# Nanobody design against a DUF3597 family protein: a round-by-round review

The target is a DUF3597 family protein from an unclassified *Pseudomonas*. The site poses a mixed chemical problem. Two helices offer greasy leucine, isoleucine and proline side chains, but acids, a lysine, a histidine and small polar residues sit among them, and a polar loop runs alongside. A binder has to bury oily surface without stranding the polar groups next to it.

The binder is a nanobody, numbered sequentially along its chain. Both the structures and the verdicts here are computed, not measured: each effect on binding is a call based on how a structure prediction model scored the interface. Whether any of these designs really binds is unknown.

Target sequence: MSIISSILEKLGFGTANASTPASPDASTAPTAGSASPSSGASSQPTPDQLSAEITKLKEGNPGLNPQSSIVDLLKALNLDSSMENRKKLAEEVGISSYEGTPEQNIALHKAVLNKATQG

Starting nanobody: QVQLVESGGGLVQAGGSLRLSCAASGRTDILYTMGWFRQAPGKERESVAAIDLIFGLTHYADSVKGRFTISRDNSKNTVYLQMNSLKPEDTAVYYCAAAEYFFTTPEKDYAYWGQGTQVTVSS

This is the structural model for those sequences.
């Protein structure tokens, strides 16, 4: 299971794999029967959907800045934000020689956002 | 250490068009969103349009929807505002602004501001 997939599931975009442990509510359970065209093909969000969920995530975690920080995004999703896990995430999005500098964390954050919406 | 430089303002007749440009320089790698604000004489500054630099998501004030288009050229760190069907009430100083937050519209989230460019629409 990829770290990108875990991020998507925690944001509420995973559907086919059994459990979505952060958000198993009724609004996601009937998604298979829903006629909503905004869901698109597969479990990948549109940029609009991703933006909305990250904004909600910030509102639920006022001490974190998931809109600008990859570390805070992972923390707000209750995912491993360690250097080791971020190195694996960097490999998933194609960033080589990741060492966790502030500049690289910005690049990683942007790359993760991009990768999350690719379908 | 981000600098924003607007260009393209001027005088135009009602019904006309104008295109504004805003070039960002310096530490542009920290920018997530750019937008346009405007301030007419005696009025509060208001958001006109915003575009995120990752996906190109856009937002428009209701008063300009269908007439104004915001776009970007990430290779030049530049955003544009195409203003069509201009009305005298569009007369204002237009400001380019930039934010370090993914896709945001409130003025308070924008840390970097240009000097502004005058747009005057005559009837």
């Amino acid at each position: 299971m990829s770290i990108i997939s875990s991020i998507l599931e925690k944001l509420g975009f995973g559907t086919a794999n059994a459990s979505t442990p952060a958000s198993p509510d009724a609004s996601t359970a009937p998604t298979a029967g829903s006629a909503s065209p905004s869901s698109g093909a597969s479990s990948q969000p549109t940029p609009d959907q991703l933006s909305a969920e990250i904004t909600k995530l910030k509102e639920g975690n006022p001490g974190l800045n998931p809109q600008s920080s990859i570390v805070d995004l992972l923390k707000a999703l209750n995912l491993d934000s360690s250097m080791e896990n971020r190195k694996k995430l960097a490999e998933e999005v194609g960033i080589s020689s990741y060492e966790g500098t502030p500049e690289q964390n910005i690049a990683l954050h942007k790359a993760v956002l991009n990768k999350a919406t690719q379908g | 250490q981000v600098q924003l430089v607007e260009s393209g303002g001027g005088l135009v007749q009602a019904g006309g068009s104008l295109r504004l440009s805003c070039a960002a320089s310096g530490r542009t790698d920290i920018l997530y969103t750019m937008g346009w604000f405007r301030q007419a004489p005696g009025k509060e500054r208001e958001s006109v349009a915003a575009i995120d630099l990752i996906f190109g998501l856009t937002h428009y004030a209701d008063s300009v929807k269908g007439r104004f288009t915001i776009s970007r050229d990430n290779s030049k760190n530049t955003v544009y505002l195409q203003m069509n069907s201009l009305k005298p009430e569009d007369t204002a100083v237009y400001y380019c602004a930039a934010a370090e937050y993914f896709f945001t519209t409130p003025e308070k989230d924008y840390a970097y501001w240009g000097q502004g460019t005058q747009v005057t629409v005559s009837s």

In the starting model, the binder's first loop (CDR1) lay along the target helix containing Ile106, His109 and Lys110. Binder Ile30 met Ile106, the backbones of Asp29 and Leu31 hydrogen-bonded to Lys110, and Tyr32 sat over Ser68, His109 and Lys110. In the second loop (CDR2), Phe55 filled a pocket between the helices, flanked by Ile54 on Lys110 and Leu57 on Pro47 and Asp48. The third loop (CDR3) placed Tyr101 and Phe102 near the target's Gln67–Ser68 loop. This was the first current lead.

## Round 1: aspartate 29 to glutamate, tyrosine 32 to tryptophan, phenylalanine 102 to tyrosine

Asp29 held Lys110 through its backbone. Tyr32 packed on Ser68, His109 and Lys110 and hydrogen-bonded to His109. Phe102 packed on Ser51, Gln67 and Leu113 and paired backbone to backbone with Gln67. Together, the mutations appeared to impair predicted binding severely, and the current lead stayed. The model no longer placed the binder with confidence, so there are no new contacts to compare, and the loss can't be assigned to one change.

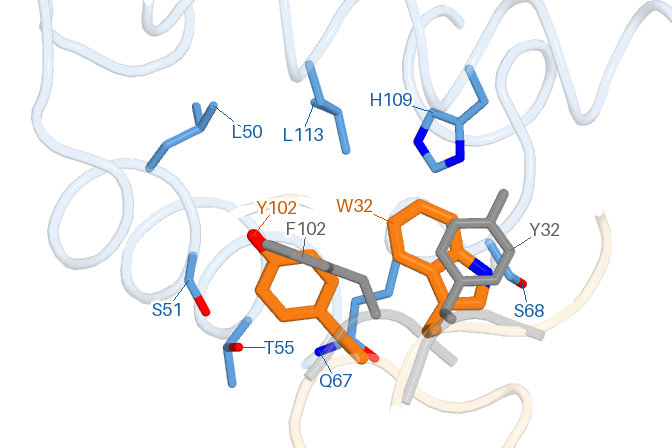
Tyrosine 32 to tryptophan and phenylalanine 102 to tyrosine, with old side chains gray, new ones orange and target residues, including Ser51, Gln67, Ser68 and His109, blue. Dashes in these pictures mark polar contacts in a single prediction; a bond that most other predictions lack is treated as absent in the text.

## Round 2: phenylalanine 102 to leucine

Phe102, in CDR3, lay against the target's Ser51, Gln67 and Leu113. In the model, leucine 102 rendered the binder no more or less sticky toward the target, and the current lead stayed. Leucine kept all three packing contacts and the backbone pairing with Gln67, although Phe55 lost touch with Leu50 and Asn114. A likely reason is that leucine is also greasy and large enough to cover the same patch.

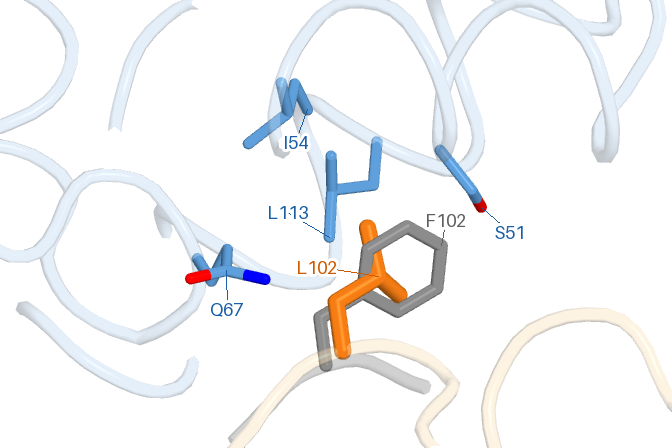
Phenylalanine 102 to leucine, beside target residues Ser51, Ile54, Gln67 and Leu113.

## Round 3: tyrosine 101 to tryptophan

Tyr101, the neighboring CDR3 residue, packed on the target's Ser68. The binder with tryptophan 101 was predicted to bind the target less avidly than the current lead, which was kept. Tryptophan packed on Gln67 instead of Ser68, and Phe55 lost its contact with Leu50. The larger ring system probably fitted poorly beside the small serine.

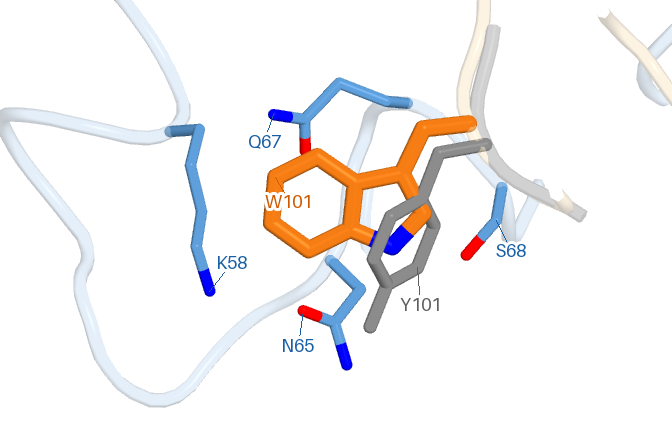
Tyrosine 101 to tryptophan, beside target residues Lys58, Asn65, Gln67 and Ser68.

## Round 4: arginine 27 to histidine, tyrosine 32 to serine, leucine 57 to serine

Arg27, in CDR1, only grazed the target's Glu103. Tyr32 had its packing and its His109 hydrogen bond, and Leu57 covered Pro47 and Asp48. The combination appeared to impair predicted binding by a large margin, so the current lead stood. The model lost its grip on the docking arrangement. Two of the changes replaced sizeable side chains with small polar ones, which probably stripped away packing, but their shares can't be separated.

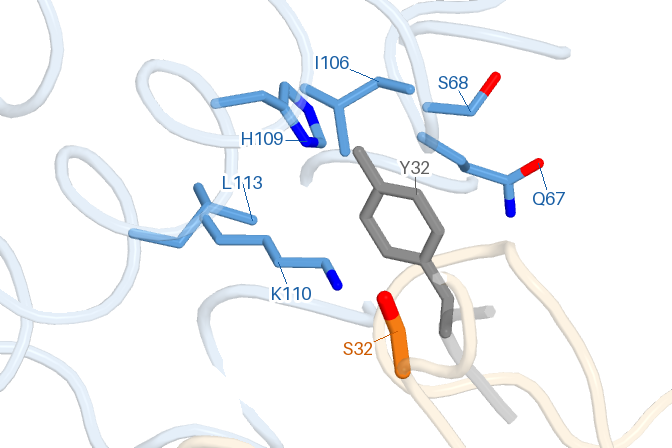
Tyrosine 32 to serine, beside target residues including Ser68, Ile106, His109 and Lys110.

## Round 5: isoleucine 30 to serine

Ile30 packed on Ile106, one greasy side chain against another. In the model, serine 30 left the binder about as sticky toward the target as before, and the current lead was retained. Serine made only glancing contact with Ile106 and Lys110, and Tyr32 stopped packing on Ser68. The contacts alone would have suggested a cost. Perhaps this spot is exposed enough for a small polar residue to be tolerated.

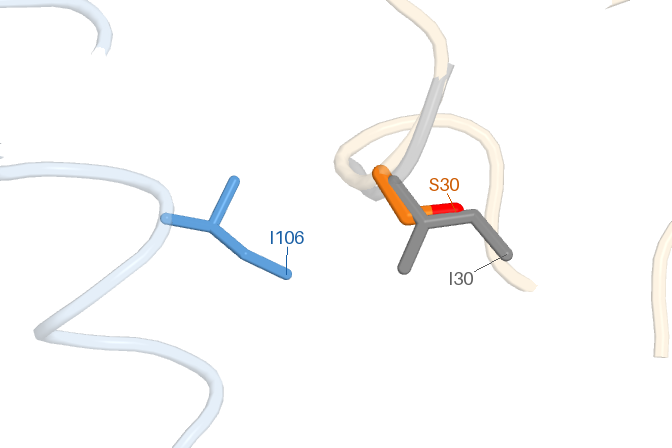
Isoleucine 30 to serine, beside target residue Ile106.

## Round 6: tyrosine 32 to phenylalanine, leucine 57 to threonine, aspartate 109 to tyrosine

Phenylalanine kept the ring of Tyr32 but removed the hydroxyl. Leu57 packed on Pro47 and Asp48, while the binder's Asp109, in CDR3, had no steady contact with the target. The binder with these mutations was expected to bind far less avidly than the current lead, which remained in place. No dependable arrangement emerged. Losing the tyrosine hydroxyl and the greasy leucine could both have hurt, and this round doesn't say which mattered.

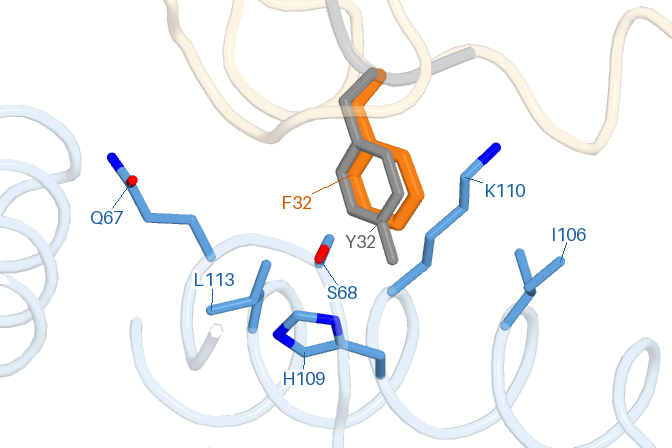
Tyrosine 32 to phenylalanine, beside target residues including Ser68, His109 and Lys110.

## Round 7: aspartate 29 to methionine, isoleucine 54 to glutamine, phenylalanine 102 to tryptophan

Asp29 contributed a backbone hydrogen bond to Lys110, Ile54 packed on that same lysine, and Phe102 covered Ser51, Gln67 and Leu113. This set appeared to impair predicted binding heavily, and the current lead was unchanged. The interface was no longer modelled reliably. Tryptophan may have been too bulky for the space Phe102 occupied, but the other two changes could equally be to blame.

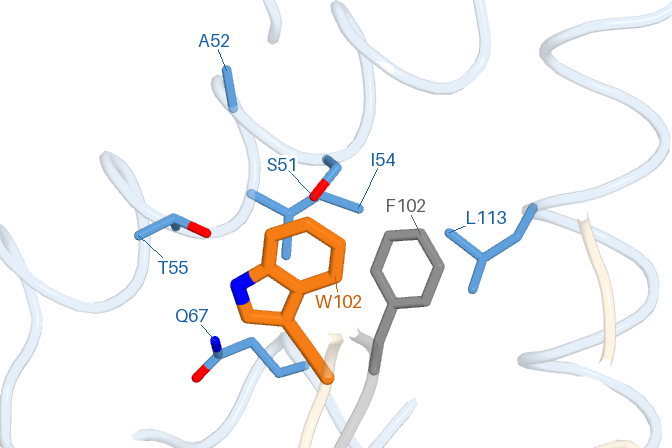
Phenylalanine 102 to tryptophan, laid onto the earlier design's pose, beside target residues including Ser51, Ile54, Gln67 and Leu113.

## Round 8: tyrosine 32 to phenylalanine, leucine 57 to threonine, glutamate 100 to valine

The first two mutations had appeared together in round 6. The third replaced Glu100, a CDR3 residue that brushed the target's Ser68, with a greasy one. In the model, the trio rendered the binder far less sticky toward the target, and the current lead held. Again the docking was too uncertain to read. The pair shared with round 6 is the natural suspect, though neither round separates its two members.

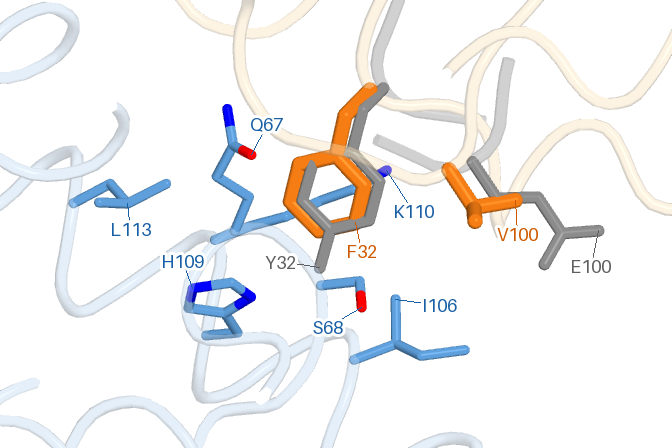
Tyrosine 32 to phenylalanine and glutamate 100 to valine, beside target residues including Gln67, Ser68, His109 and Lys110.

## Round 9: tyrosine 32 to lysine, phenylalanine 55 to methionine, phenylalanine 102 to serine

Three aromatic residues changed at once. Tyr32 and Phe102 had the contacts already described, and Phe55 packed on Pro47, Leu50, Leu113, Asn114 and Thr117. The resulting binder was predicted to bind much less avidly than the current lead, which was kept. No trustworthy pose remained. Removing three aromatic rings, and putting a positive charge near Lys110, probably weakened the interface in several places.

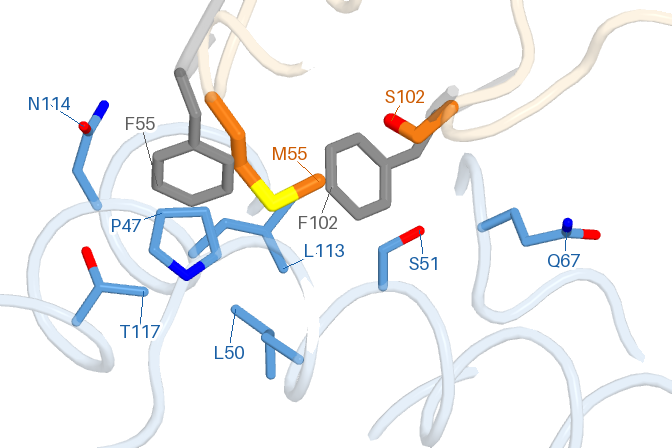
Phenylalanine 55 to methionine and phenylalanine 102 to serine, laid onto the earlier design's pose, beside target residues including Pro47, Leu50, Gln67 and Leu113.

## Round 10: tyrosine 32 to arginine

This mutation stood alone, replacing the ring that packed on Ser68, His109 and Lys110 and hydrogen-bonded to His109. Arginine 32 appeared to impair predicted binding drastically, and the current lead stayed. The model could not settle the binder on the site. Arginine's positive charge would probably be unwelcome beside Lys110.

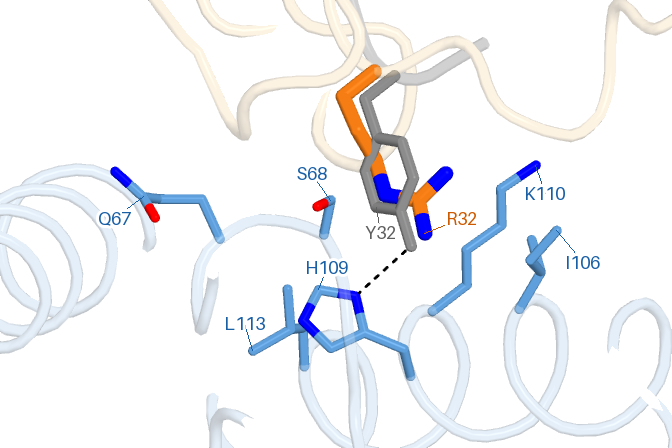
Tyrosine 32 to arginine, beside target residues including Ser68, Ile106, His109 and Lys110.

## Round 11: tyrosine 32 to arginine, phenylalanine 55 to glycine, leucine 57 to methionine

Here the arginine of round 10 came with two CDR2 changes. Glycine took the place of the pocket-filling Phe55, and methionine that of Leu57 on Pro47 and Asp48. In the model, the binder became far less sticky toward the target, and the current lead was not replaced. Its placement was again unreliable. Arginine 32 had been enough by itself for a large predicted loss, so this round says little about the other two.

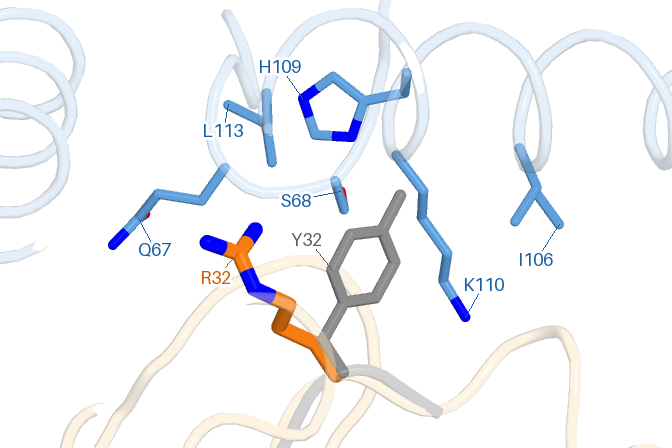
Tyrosine 32 to arginine, laid onto the earlier design's pose, beside target residues including Gln67, Ser68, His109 and Lys110.

## Round 12: tyrosine 32 to tryptophan

This isolated one of the changes from round 1, exchanging tyrosine's ring and hydroxyl for a larger aromatic system. The binder with tryptophan 32 was expected to bind the target far less avidly than the current lead, which stood. Confidence in the docking collapsed. Aromatic character alone was evidently not enough for the model; tryptophan's extra bulk is a plausible reason.

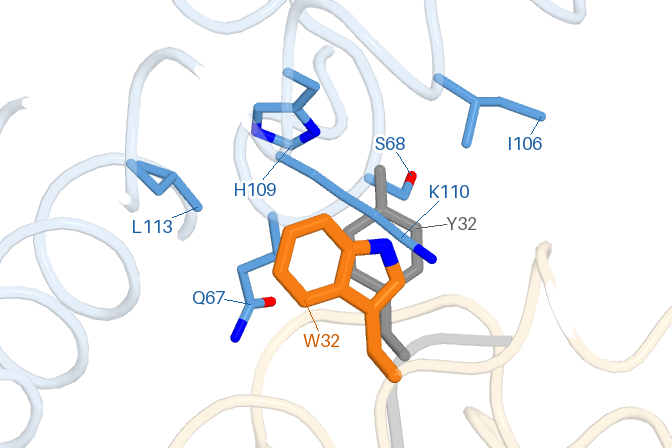
Tyrosine 32 to tryptophan, beside target residues including Ser68, Ile106, His109 and Lys110.

## Round 13: tyrosine 32 to leucine, leucine 57 to phenylalanine, tyrosine 101 to phenylalanine

Tyr32 had its packing and hydrogen bond, Leu57 touched Pro47 and Asp48, and Tyr101 packed on Ser68. Together the mutations appeared to impair predicted binding greatly, leaving the current lead in place. No clear interface was modelled. Leucine 32 lacks both ring and hydroxyl, a likely contributor, but the round cannot judge the other two changes.

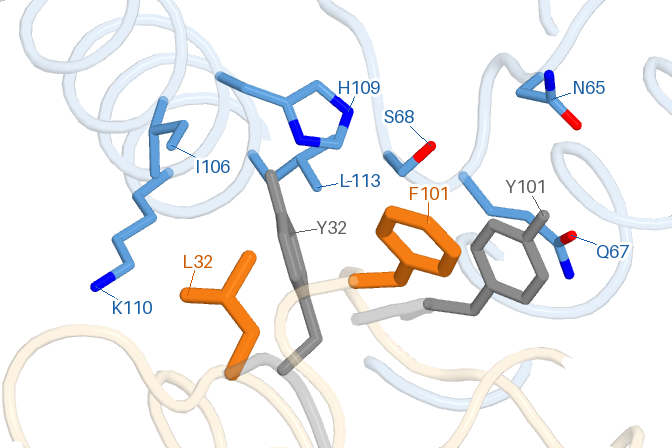
Tyrosine 32 to leucine and tyrosine 101 to phenylalanine, beside target residues including Asn65, Gln67, Ser68 and His109.

## Round 14: tyrosine 32 to histidine, tyrosine 101 to histidine, phenylalanine 102 to threonine

Two tyrosines, one over His109 and Lys110 and the other on Ser68, became histidines, while Phe102 gave way to a small polar residue. In the model, this left the binder far less sticky toward the target, and the current lead carried on. The pose was lost. All three replacements were smaller, so lost packing is a reasonable inference, with no way to divide the effect.

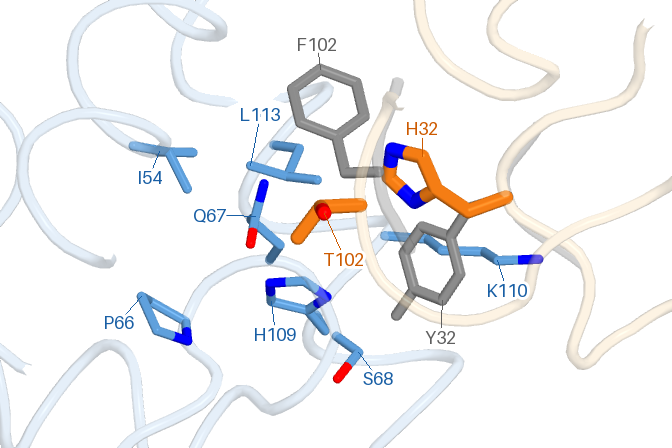
Phenylalanine 102 to threonine and tyrosine 32 to histidine, laid onto the earlier design's pose, beside target residues including Ile54, Gln67, Ser68 and His109.

## Round 15: phenylalanine 55 to tyrosine

Phe55 packed on Pro47, Leu50, Leu113, Asn114 and Thr117; tyrosine added a hydroxyl to that ring. The binder with tyrosine 55 was predicted to bind less avidly than the current lead, which was kept. The new side chain hydrogen-bonded to the backbones of Leu113 and Asn114 but lost Leu50, and Tyr32 lost its packing on Ser68. Burying a polar hydroxyl may have cost more than the new bonds returned, though the contacts don't settle it.

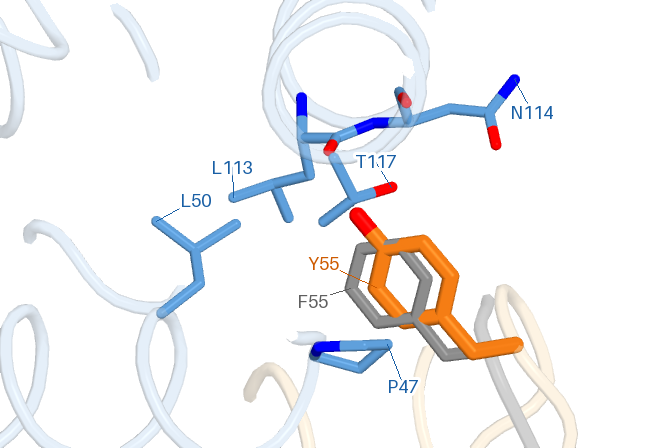
Phenylalanine 55 to tyrosine, beside target residues Pro47, Leu50, Leu113, Asn114 and Thr117.

## Round 16: tyrosine 32 to phenylalanine

This tested by itself a mutation seen in rounds 6 and 8. The ring stayed, but the hydroxyl was gone. Phenylalanine 32 appeared to impair predicted binding very markedly, and the current lead remained. The model again gave no dependable arrangement. The missing hydroxyl is the only chemical difference, so the lost hydrogen bond to His109 is the likeliest reason.

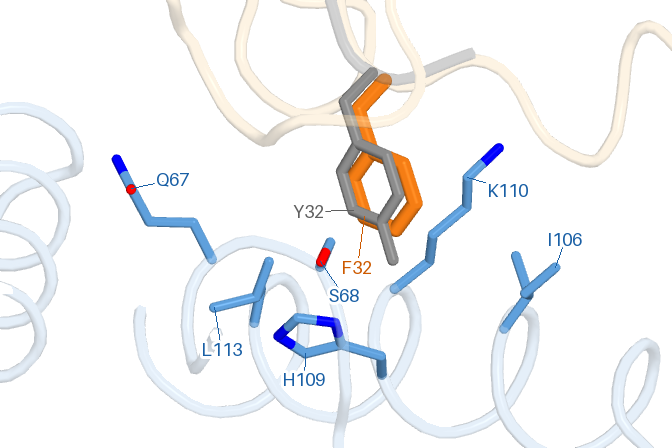
Tyrosine 32 to phenylalanine, beside target residues including Ser68, Ile106, His109 and Lys110.

## Round 17: tyrosine 101 to phenylalanine

The same kind of change was now made at Tyr101, which packed on Ser68 without a hydrogen bond to the target. In the model, phenylalanine 101 rendered the binder stickier toward the target, a plain gain, and this design became the current lead. Phenylalanine kept the packing on Ser68, while Ile54 lost its contact with Lys110. The contacts don't show where the gain came from; shedding a hydroxyl with no partner on the target may have helped.

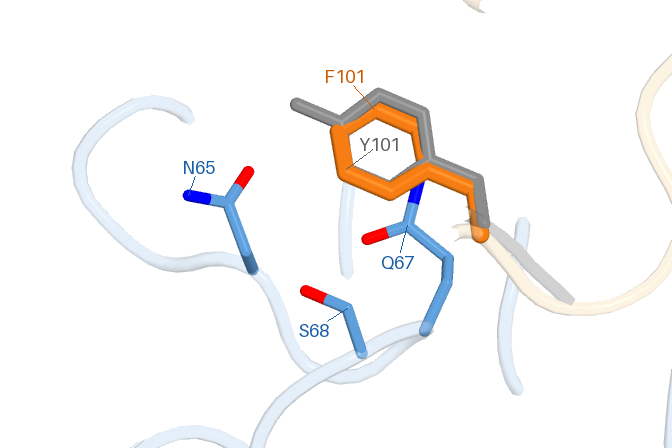
Tyrosine 101 to phenylalanine, beside target residues Asn65, Gln67 and Ser68.

## Round 18: aspartate 29 to glycine, phenylalanine 55 to tryptophan, phenylalanine 103 to glycine

These mutations were added to phenylalanine 101. Asp29 touched Lys110 through its backbone, Phe55 filled the pocket between the helices, and Phe103, in CDR3, grazed Ser51. The binder with all three was expected to bind the target far more avidly than the current lead, and it took over that role.

Glycine 29 kept the backbone hydrogen bond. Tryptophan 55 packed on Pro47, Leu50, Ser51, Leu113 and Thr117, and its side chain hydrogen-bonded to Thr117 and to the backbone of Leu113. Glycine 103 lightly touched Ser51 and Gln67. Elsewhere, Arg27 formed a salt bridge with Glu103, while Tyr32 packed on Ile106 and hydrogen-bonded to the backbone of Ser68. Tryptophan's larger greasy surface probably helped, but the three changes were never separated.

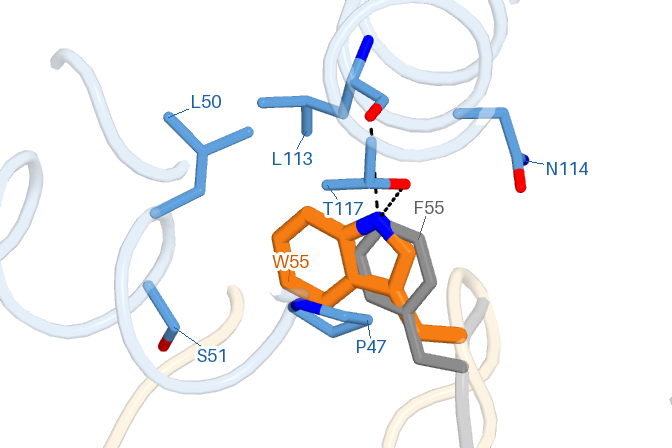
Phenylalanine 55 to tryptophan, beside target residues Pro47, Leu50, Ser51, Leu113, Asn114 and Thr117.

## The overall best design

The round 18 design finished as the best, with a computed interface far stronger than the start's. It carries glycine 29, tryptophan 55, phenylalanine 101 and glycine 103.

Final nanobody: QVQLVESGGGLVQAGGSLRLSCAASGRTGILYTMGWFRQAPGKERESVAAIDLIWGLTHYADSVKGRFTISRDNSKNTVYLQMNSLKPEDTAVYYCAAAEFFGTTPEKDYAYWGQGTQVTVSS

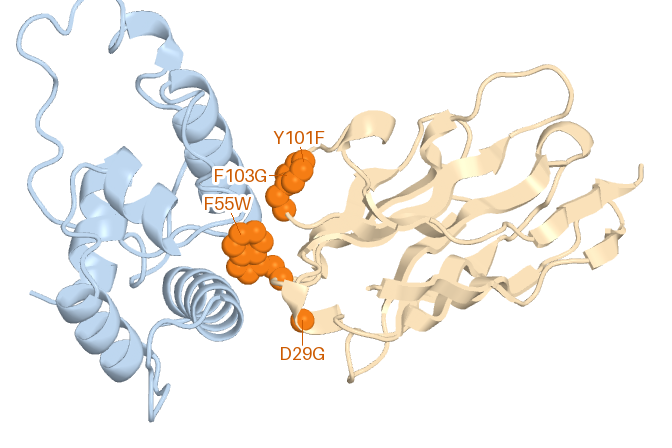
The whole final complex, with the target pale blue, the binder pale orange and the side chains that differ from the start shown as orange spheres.

## What this target wants from a binder

The predictions favor, above all, a tyrosine at position 32. Phenylalanine, tryptophan and arginine each brought a large predicted loss on their own, and serine, lysine, leucine and histidine did no better in combinations. The site seems to want both a ring over His109 and Lys110 and a hydroxyl for hydrogen bonding.

Position 55 should fill the greasy pocket lined by Pro47, Leu50 and Leu113. Tryptophan is the favored choice, with the caveat that it arrived alongside two glycines. Tyrosine was predicted to be worse than phenylalanine despite its extra hydrogen bonds, so polar contacts gained there don't guarantee a better score. Methionine and glycine appeared only in failing combinations.

In CDR3, position 101 favors phenylalanine over tyrosine, and tyrosine over tryptophan, beside Ser68. Position 102 suits a greasy side chain against Ser51, Gln67 and Leu113: phenylalanine and leucine scored alike, while tyrosine, tryptophan, serine and threonine were never tested alone.

Around the edges, the evidence is thinner. Position 29 reaches Lys110 through its backbone, and glycine preserved that bond. Position 30 tolerated serine. Arg27 is worth keeping for its modelled salt bridge with Glu103. Leu57 still covers Pro47 and Asp48, but its replacements always came with a change at Tyr32, so its importance remains open. The predictions therefore favor leaving Tyr32 alone, keeping greasy bulk at 55, 101 and 102, and testing the changes at 29, 55 and 103 one at a time.